The target was ADP-ribosylation factor-like protein 9.

Target sequence: MRPTWKALSHPAWPEEKNKQILVLGLDGAGKTSVLHSLASNRVQHSVAPTQGFHAVCINTEDSQMEFLEIGGSKPFRSYWEMYLSKGLLLIFVVDSADHSRLPEAKKYLHQLIAANPVLPLVVFANKQDLEAAYHITDIHEALALSEVGNDRKMFLFGTYLTKNGSEIPSTMQDAKDLIAQLAADVQ

Starting binder sequence: MIYLKDGKILASLDNKTMEEIKRIEEELKREFRKLGFEVKIVSLRLVDKGKYNALLVIREKRR

All structures and outcomes here were predicted by a model rather than measured, and real binding may differ.

## Step 1: Positions 4, 40, 42 and 62

The binder edits were L to E at position 4, K to E at 40, V to I at 42 and R to K at 62. On strand 3, V42 had shared a backbone hydrogen bond with target G158 and rested against target T171, while K40 grazed target Q128. L4 and R62 had no stable contact.

The variant's predicted affinity sank below that of the parent sequence, which was retained. I42 kept the backbone bond but lost target T171. The larger side chain may have fitted poorly, though its effect was not isolated.

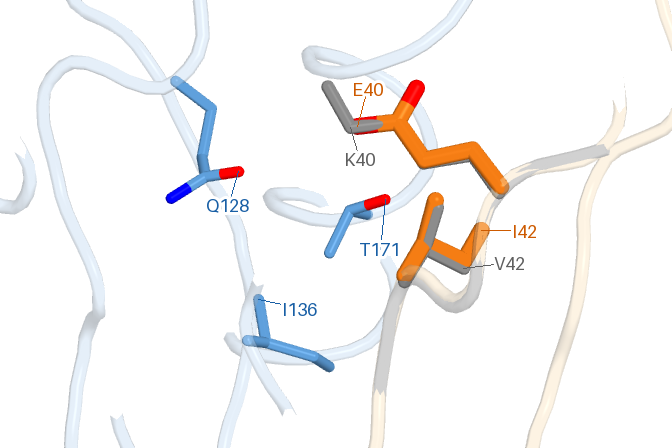
V to I at 42 and K to E at 40, with old side chains gray, new ones orange, and target Q128, I136 and T171 blue. Each close-up shows one of several predicted models, with close polar atoms joined by dashes; the discussion ignores those that don't recur across predictions.

## Step 2: Positions 40, 41 and 49

This step changed K to R at position 40, I to L at 41 and K to R at 49. I41 had packed against target I136, and the lysines had brushed target Q128 and N150.

The binder was expected to hold about as tightly, and the edits were dropped. L41 still met target I136, although binder L44 no longer did, and both arginines made only glancing contacts.

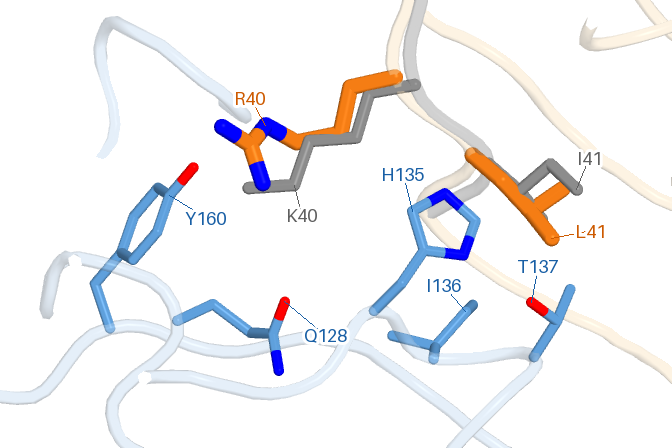
I to L at 41 and K to R at 40, near target Q128, I136 and Y160.

## Step 3: Positions 40, 41, 43 and 44

Strand 3 received K to N at position 40, I to F at 41, S to L at 43 and L to I at 44. On the target, K40 had grazed Q128, I41 had met I136, and S43 had met F157. Binder L44 had packed against target I136 and L156, pairing backbones with the latter.

The variant was dropped, with far weaker predicted binding. The model could not place it reliably. Reshaping several side chains may have disturbed the strand pairing, but no single edit could be blamed.

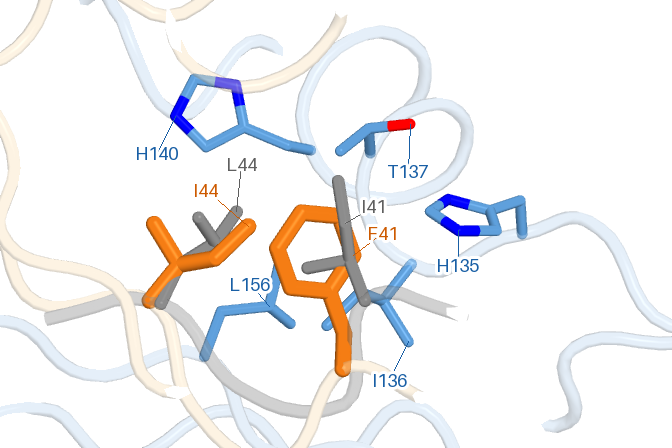
L to I at 44 and I to F at 41, near target I136, H140 and L156.

## Step 4: Position 52

The only edit was Y to F at position 52, on strand 4. Y52 had both packed against and hydrogen-bonded to target H140.

The variant showed far poorer predicted binding and was discarded. No dependable binding arrangement emerged. Because phenylalanine lacks only tyrosine's hydroxyl, the hydrogen bond to target H140 was probably an important anchor.

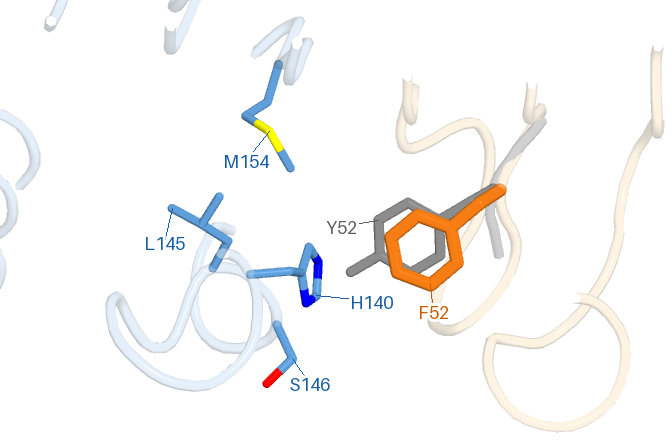
Y to F at 52, near target H140, L145, S146 and M154.

## Step 5: Position 49

This step changed K to I at position 49, a loop residue that had lightly touched target N150.

Against the parent sequence, predicted binding came out about equivalent, so K49 stayed. I49 packed against target N150, but a hydrocarbon beside a polar loop residue apparently added little.

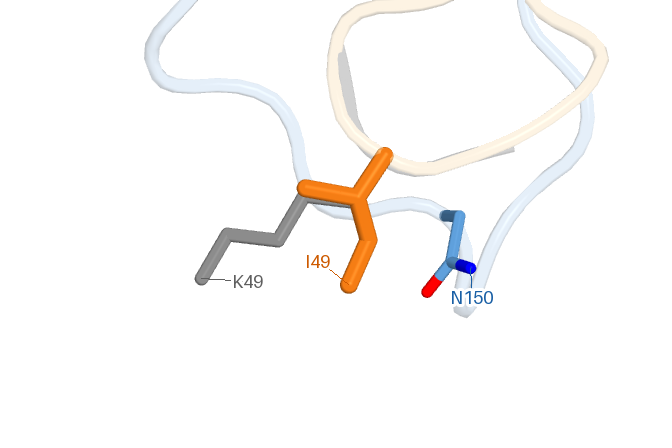
K to I at 49, beside target N150.

## Step 6: Positions 9, 37, 41 and 62

The edits were I to L at position 9, F to M at 37, I to V at 41 and R to K at 62. Only I41 had made a lasting contact, with target I136.

Had the binder adopted them, the expected result would have been little change in binding, and none was kept. V41 reached target I136 and T137, binder K22 formed a salt bridge with target E141, and binder L44 moved from target I136 to H140. The rearrangement brought no evident net benefit.

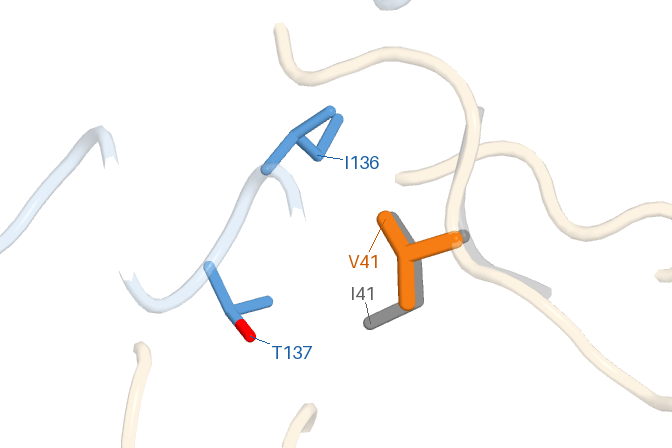
I to V at 41, beside target I136 and T137.

## Step 7: Position 45

The edit was R to E at position 45, where the strand 3 arginine had lain against target F155.

The variant's predicted affinity rose, and it became the parent sequence. E45 also lay against target F155, so the contacts did not explain the gain. A negative charge may have suited a target strand preceded by R152 and K153, although no salt bridge appeared.

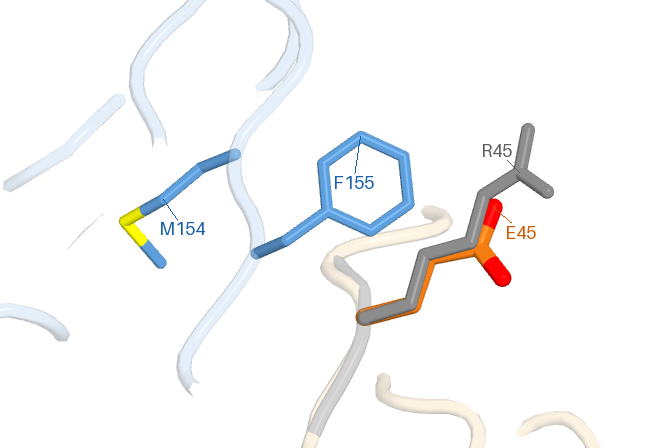
R to E at 45, beside target M154 and F155.

## Step 8: Positions 18, 41 and 43

This step combined M to Q at position 18, I to Y at 41 and S to L at 43. From helix 1, M18 had packed against target T137 and H140, while I41 and S43 met target I136 and F157.

The edits were predicted to leave the binder holding far less tightly, and were dropped. Its placement became uncertain. A polar amide at 18 or a bulky ring at 41 could have spoiled the packing against the target helix, but neither was tested alone.

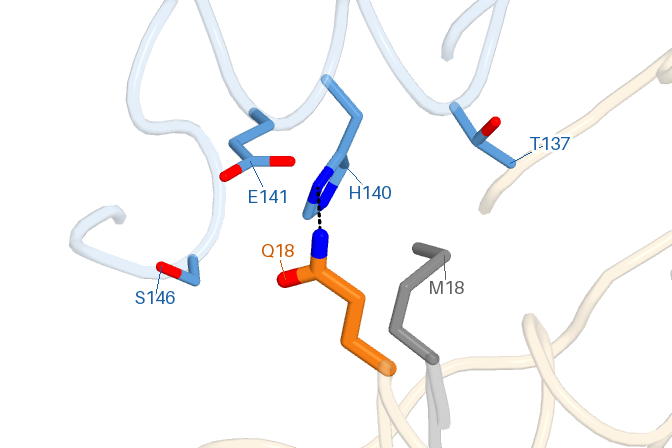
M to Q at 18, near target T137, H140 and E141.

## Step 9: Positions 22, 43, 45 and 52

The edits were K to L at position 22, S to V at 43, E to L at 45 and Y to N at 52. K22 had skimmed target T137 and E141, and the others had contacted target F157, F155 and H140, respectively.

This variant was rejected, as its modelled binding was far worse. It had no reliable position on the target. Given step 4, losing Y52 was a plausible cause, though the other edits may have contributed.

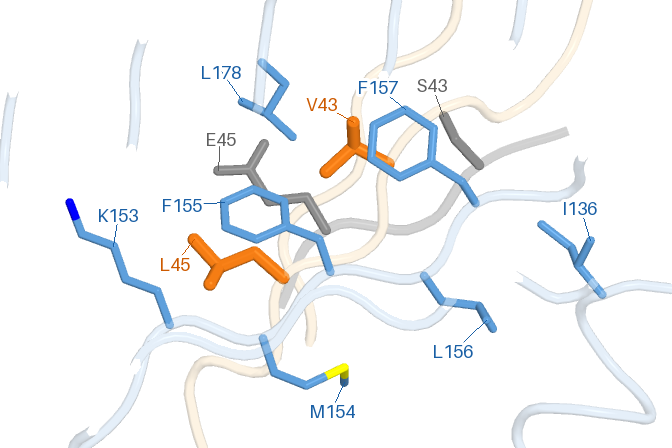
S to V at 43 and E to L at 45, near target F155, L156 and F157.

## Step 10: Position 49 again

K to I at position 49 was repeated, now with E45 in the binder. The lysine had still only brushed target N150.

The variant showed essentially unchanged predicted binding and was not kept. I49 again settled against target N150, supporting the inference that closer packing from this position mattered little.

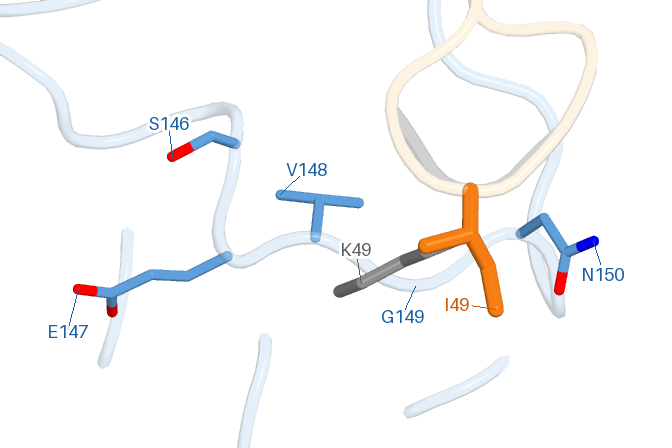
K to I at 49, near target V148, G149 and N150.

## Step 11: Positions 44, 45 and 46

Strand 3 received L to F at position 44, E to H at 45 and L to E at 46. L44 had packed against target I136, H140 and L156, E45 against target F155, and L46 against target N150 and M154. The leucines had also formed backbone hydrogen bonds with target L156 and M154.

Compared with the parent sequence, computed binding was far worse, and the edits were dropped. No trustworthy complex emerged. Crowding at 44, loss of the acid at 45 or a charge in the packing site at 46 could each have contributed.

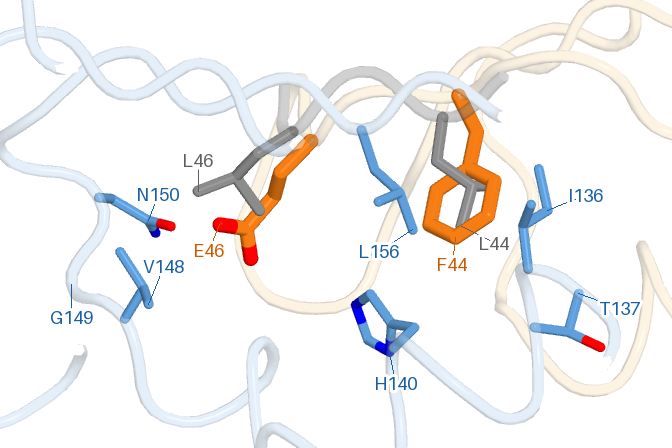
L to F at 44 and L to E at 46, near target I136, H140, N150 and L156.

## Step 12: Positions 22, 43 and 49

This step changed K to R at position 22, S to F at 43 and K to E at 49. K22 had grazed target T137 and E141, S43 had rested on target F157, and K49 had brushed target N150.

Adopting these edits would have left predicted binding about the same, so the parent sequence stood. R22 formed salt bridges with target D138 and E141 and a hydrogen bond to the backbone of target T137. F43 covered target F155 and F157, while binder L46 lost target N150. The cost of taking charged groups out of water may have offset the richer contacts.

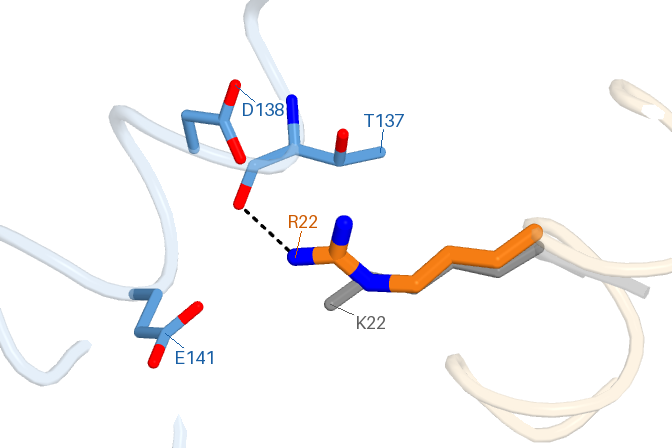
K to R at 22, near target T137, D138 and E141.

## Step 13: Position 45 again

The single edit was E to L at position 45, replacing the glutamate that lay against target F155.

The variant's predicted affinity fell below that of the parent sequence, so E45 stayed. L45 still met target F155. Target N150, however, lost its packing with binder L46 and its hydrogen bond with binder D48, and met binder K49 instead. Since arginine, glutamate and leucine all reached target F155, charge probably mattered more than hydrophobicity here.

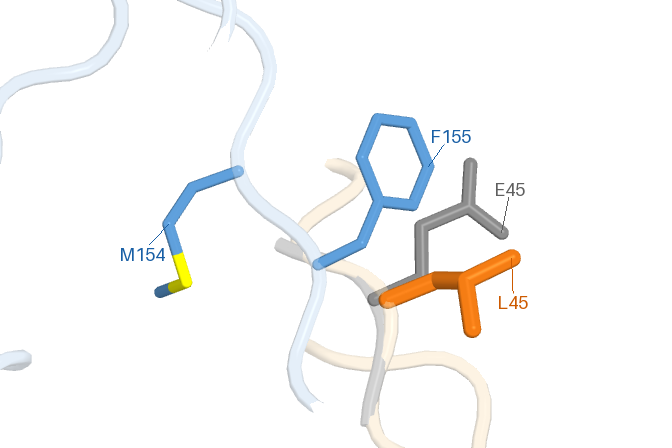
E to L at 45, beside target M154 and F155.

## Step 14: Positions 8, 43 and 52

The edits were K to R at position 8, S to N at 43 and Y to R at 52. K8, on strand 2, had hydrogen-bonded to target S170. S43 had met target F157, and Y52 had held target H140.

The binder was expected to hold less tightly, and the edits were dropped. R8 packed against target S170 and formed a salt bridge with target D174, N43 kept target F157, and binder K22 paired with target E141. R52 hydrogen-bonded to target H140 and the L145 backbone but lacked tyrosine's ring packing, a loss that may have outweighed the new polar contacts.

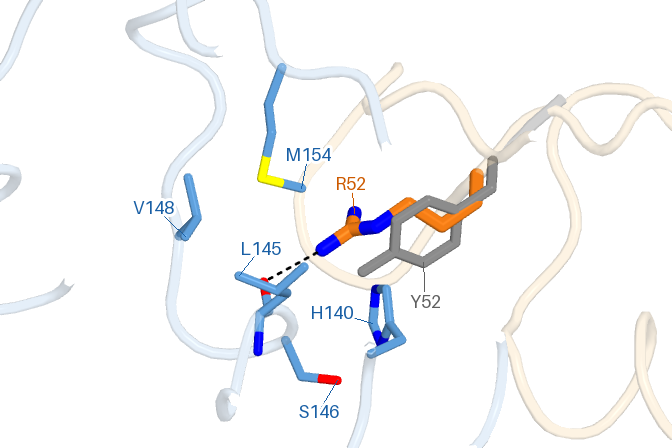
Y to R at 52, near target H140, L145 and M154.

## Step 15: Positions 5, 41 and 60

This step combined K to R at position 5, I to V at 41 and E to P at 60. I41 had packed against target I136, while K5 on strand 1 and E60 on strand 4 had no persistent contact.

The variant was a keeper, predicted to bind better, and became the parent sequence. R5 formed a salt bridge with target D174, V41 met target I136 and T137, and binder K22 paired with target E141. The V41 and K22 contacts had appeared without benefit in step 6, which hinted at a role for R5, though a contribution from P60 could not be excluded.

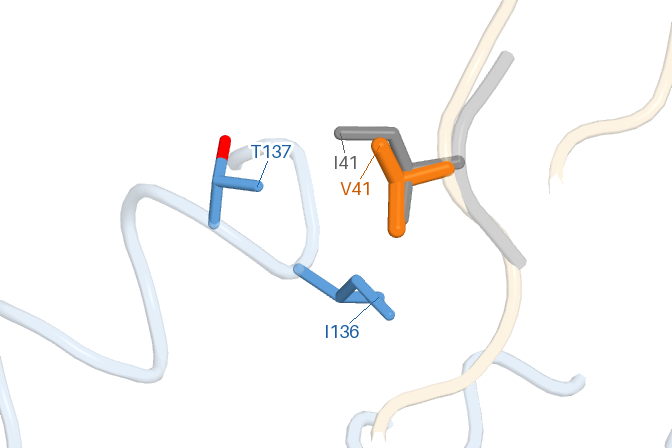
I to V at 41, beside target I136 and T137.

## Step 16: Position 29

The edit was K to R at position 29, a helix 1 residue with no stable target contact.

The variant showed about the same predicted binding and was not kept. R29 only skimmed target H135, probably too lightly to matter.

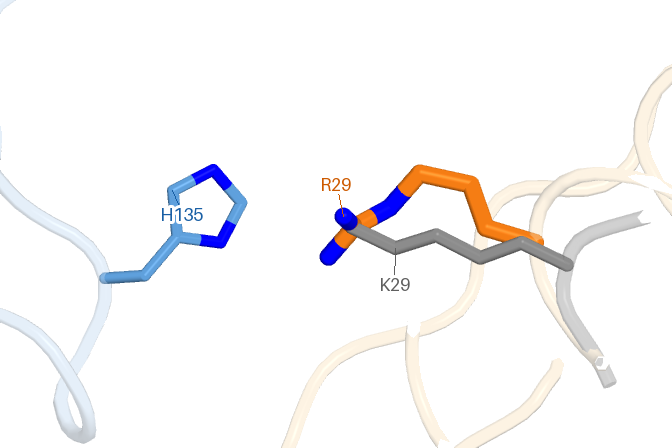
K to R at 29, near target H135.

## Step 17: Positions 8, 9, 24 and 29

The edits were K to E at position 8, I to L at 9, I to D at 24 and K to R at 29. In this parent sequence K8 had only grazed target S170, and the rest had no lasting contact.

Against the parent sequence, predicted binding came out better, and all four edits were kept. E8 hydrogen-bonded to target S170, while the others still made no steady contact. That bond may have helped, but so might changes in the binder's own fold or charge.

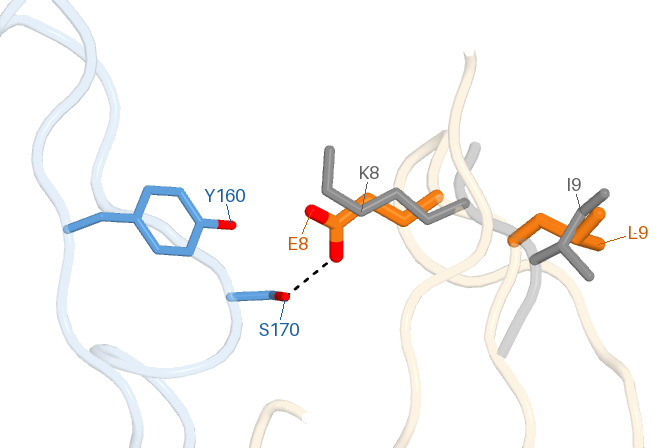
K to E at 8 and I to L at 9, near target Y160 and S170.

## The resulting design

The best design came from step 17 and was predicted to bind far better than the start, with a confidently modelled interface. It carried the edits from steps 7, 15 and 17.

Final binder sequence: MIYLRDGELLASLDNKTMEEIKRDEEELRREFRKLGFEVKVVSLELVDKGKYNALLVIRPKRR

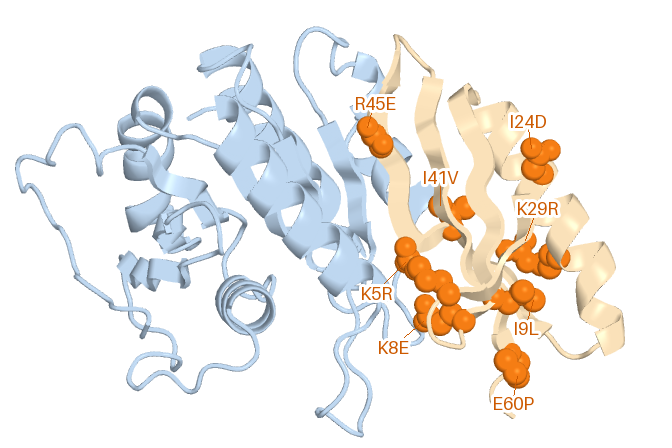
The final complex, with the target pale blue, the binder pale orange and side chains that differ from the start as orange spheres.

The predictions favored a binder strand paired with the target's strand, through backbone hydrogen bonds from binder V42, L44 and L46 to target G158, L156 and M154. Moderately sized hydrophobic side chains suited those positions, as well as binder 18 and 41 against the target helix bearing I136, T137 and H140. Serine sufficed at 43 against target F157, and binder D48 supplied a hydrogen bond to target N150.

The clearest preferences, both from single edits, were tyrosine at 52, offering target H140 a ring and a hydroxyl, and glutamate over arginine or leucine at 45. Arginine at 5 facing target D174 and glutamate at 8 facing target S170 were favored only within groups of edits.

Extra contacts from binder 22, 29, 43 or 49 brought no clear predicted gain. The predictions argued against replacing Y52 and, less certainly because those edits came in groups, against aromatic bulk at 41 or 44, a polar residue at 18 and a charge at 46.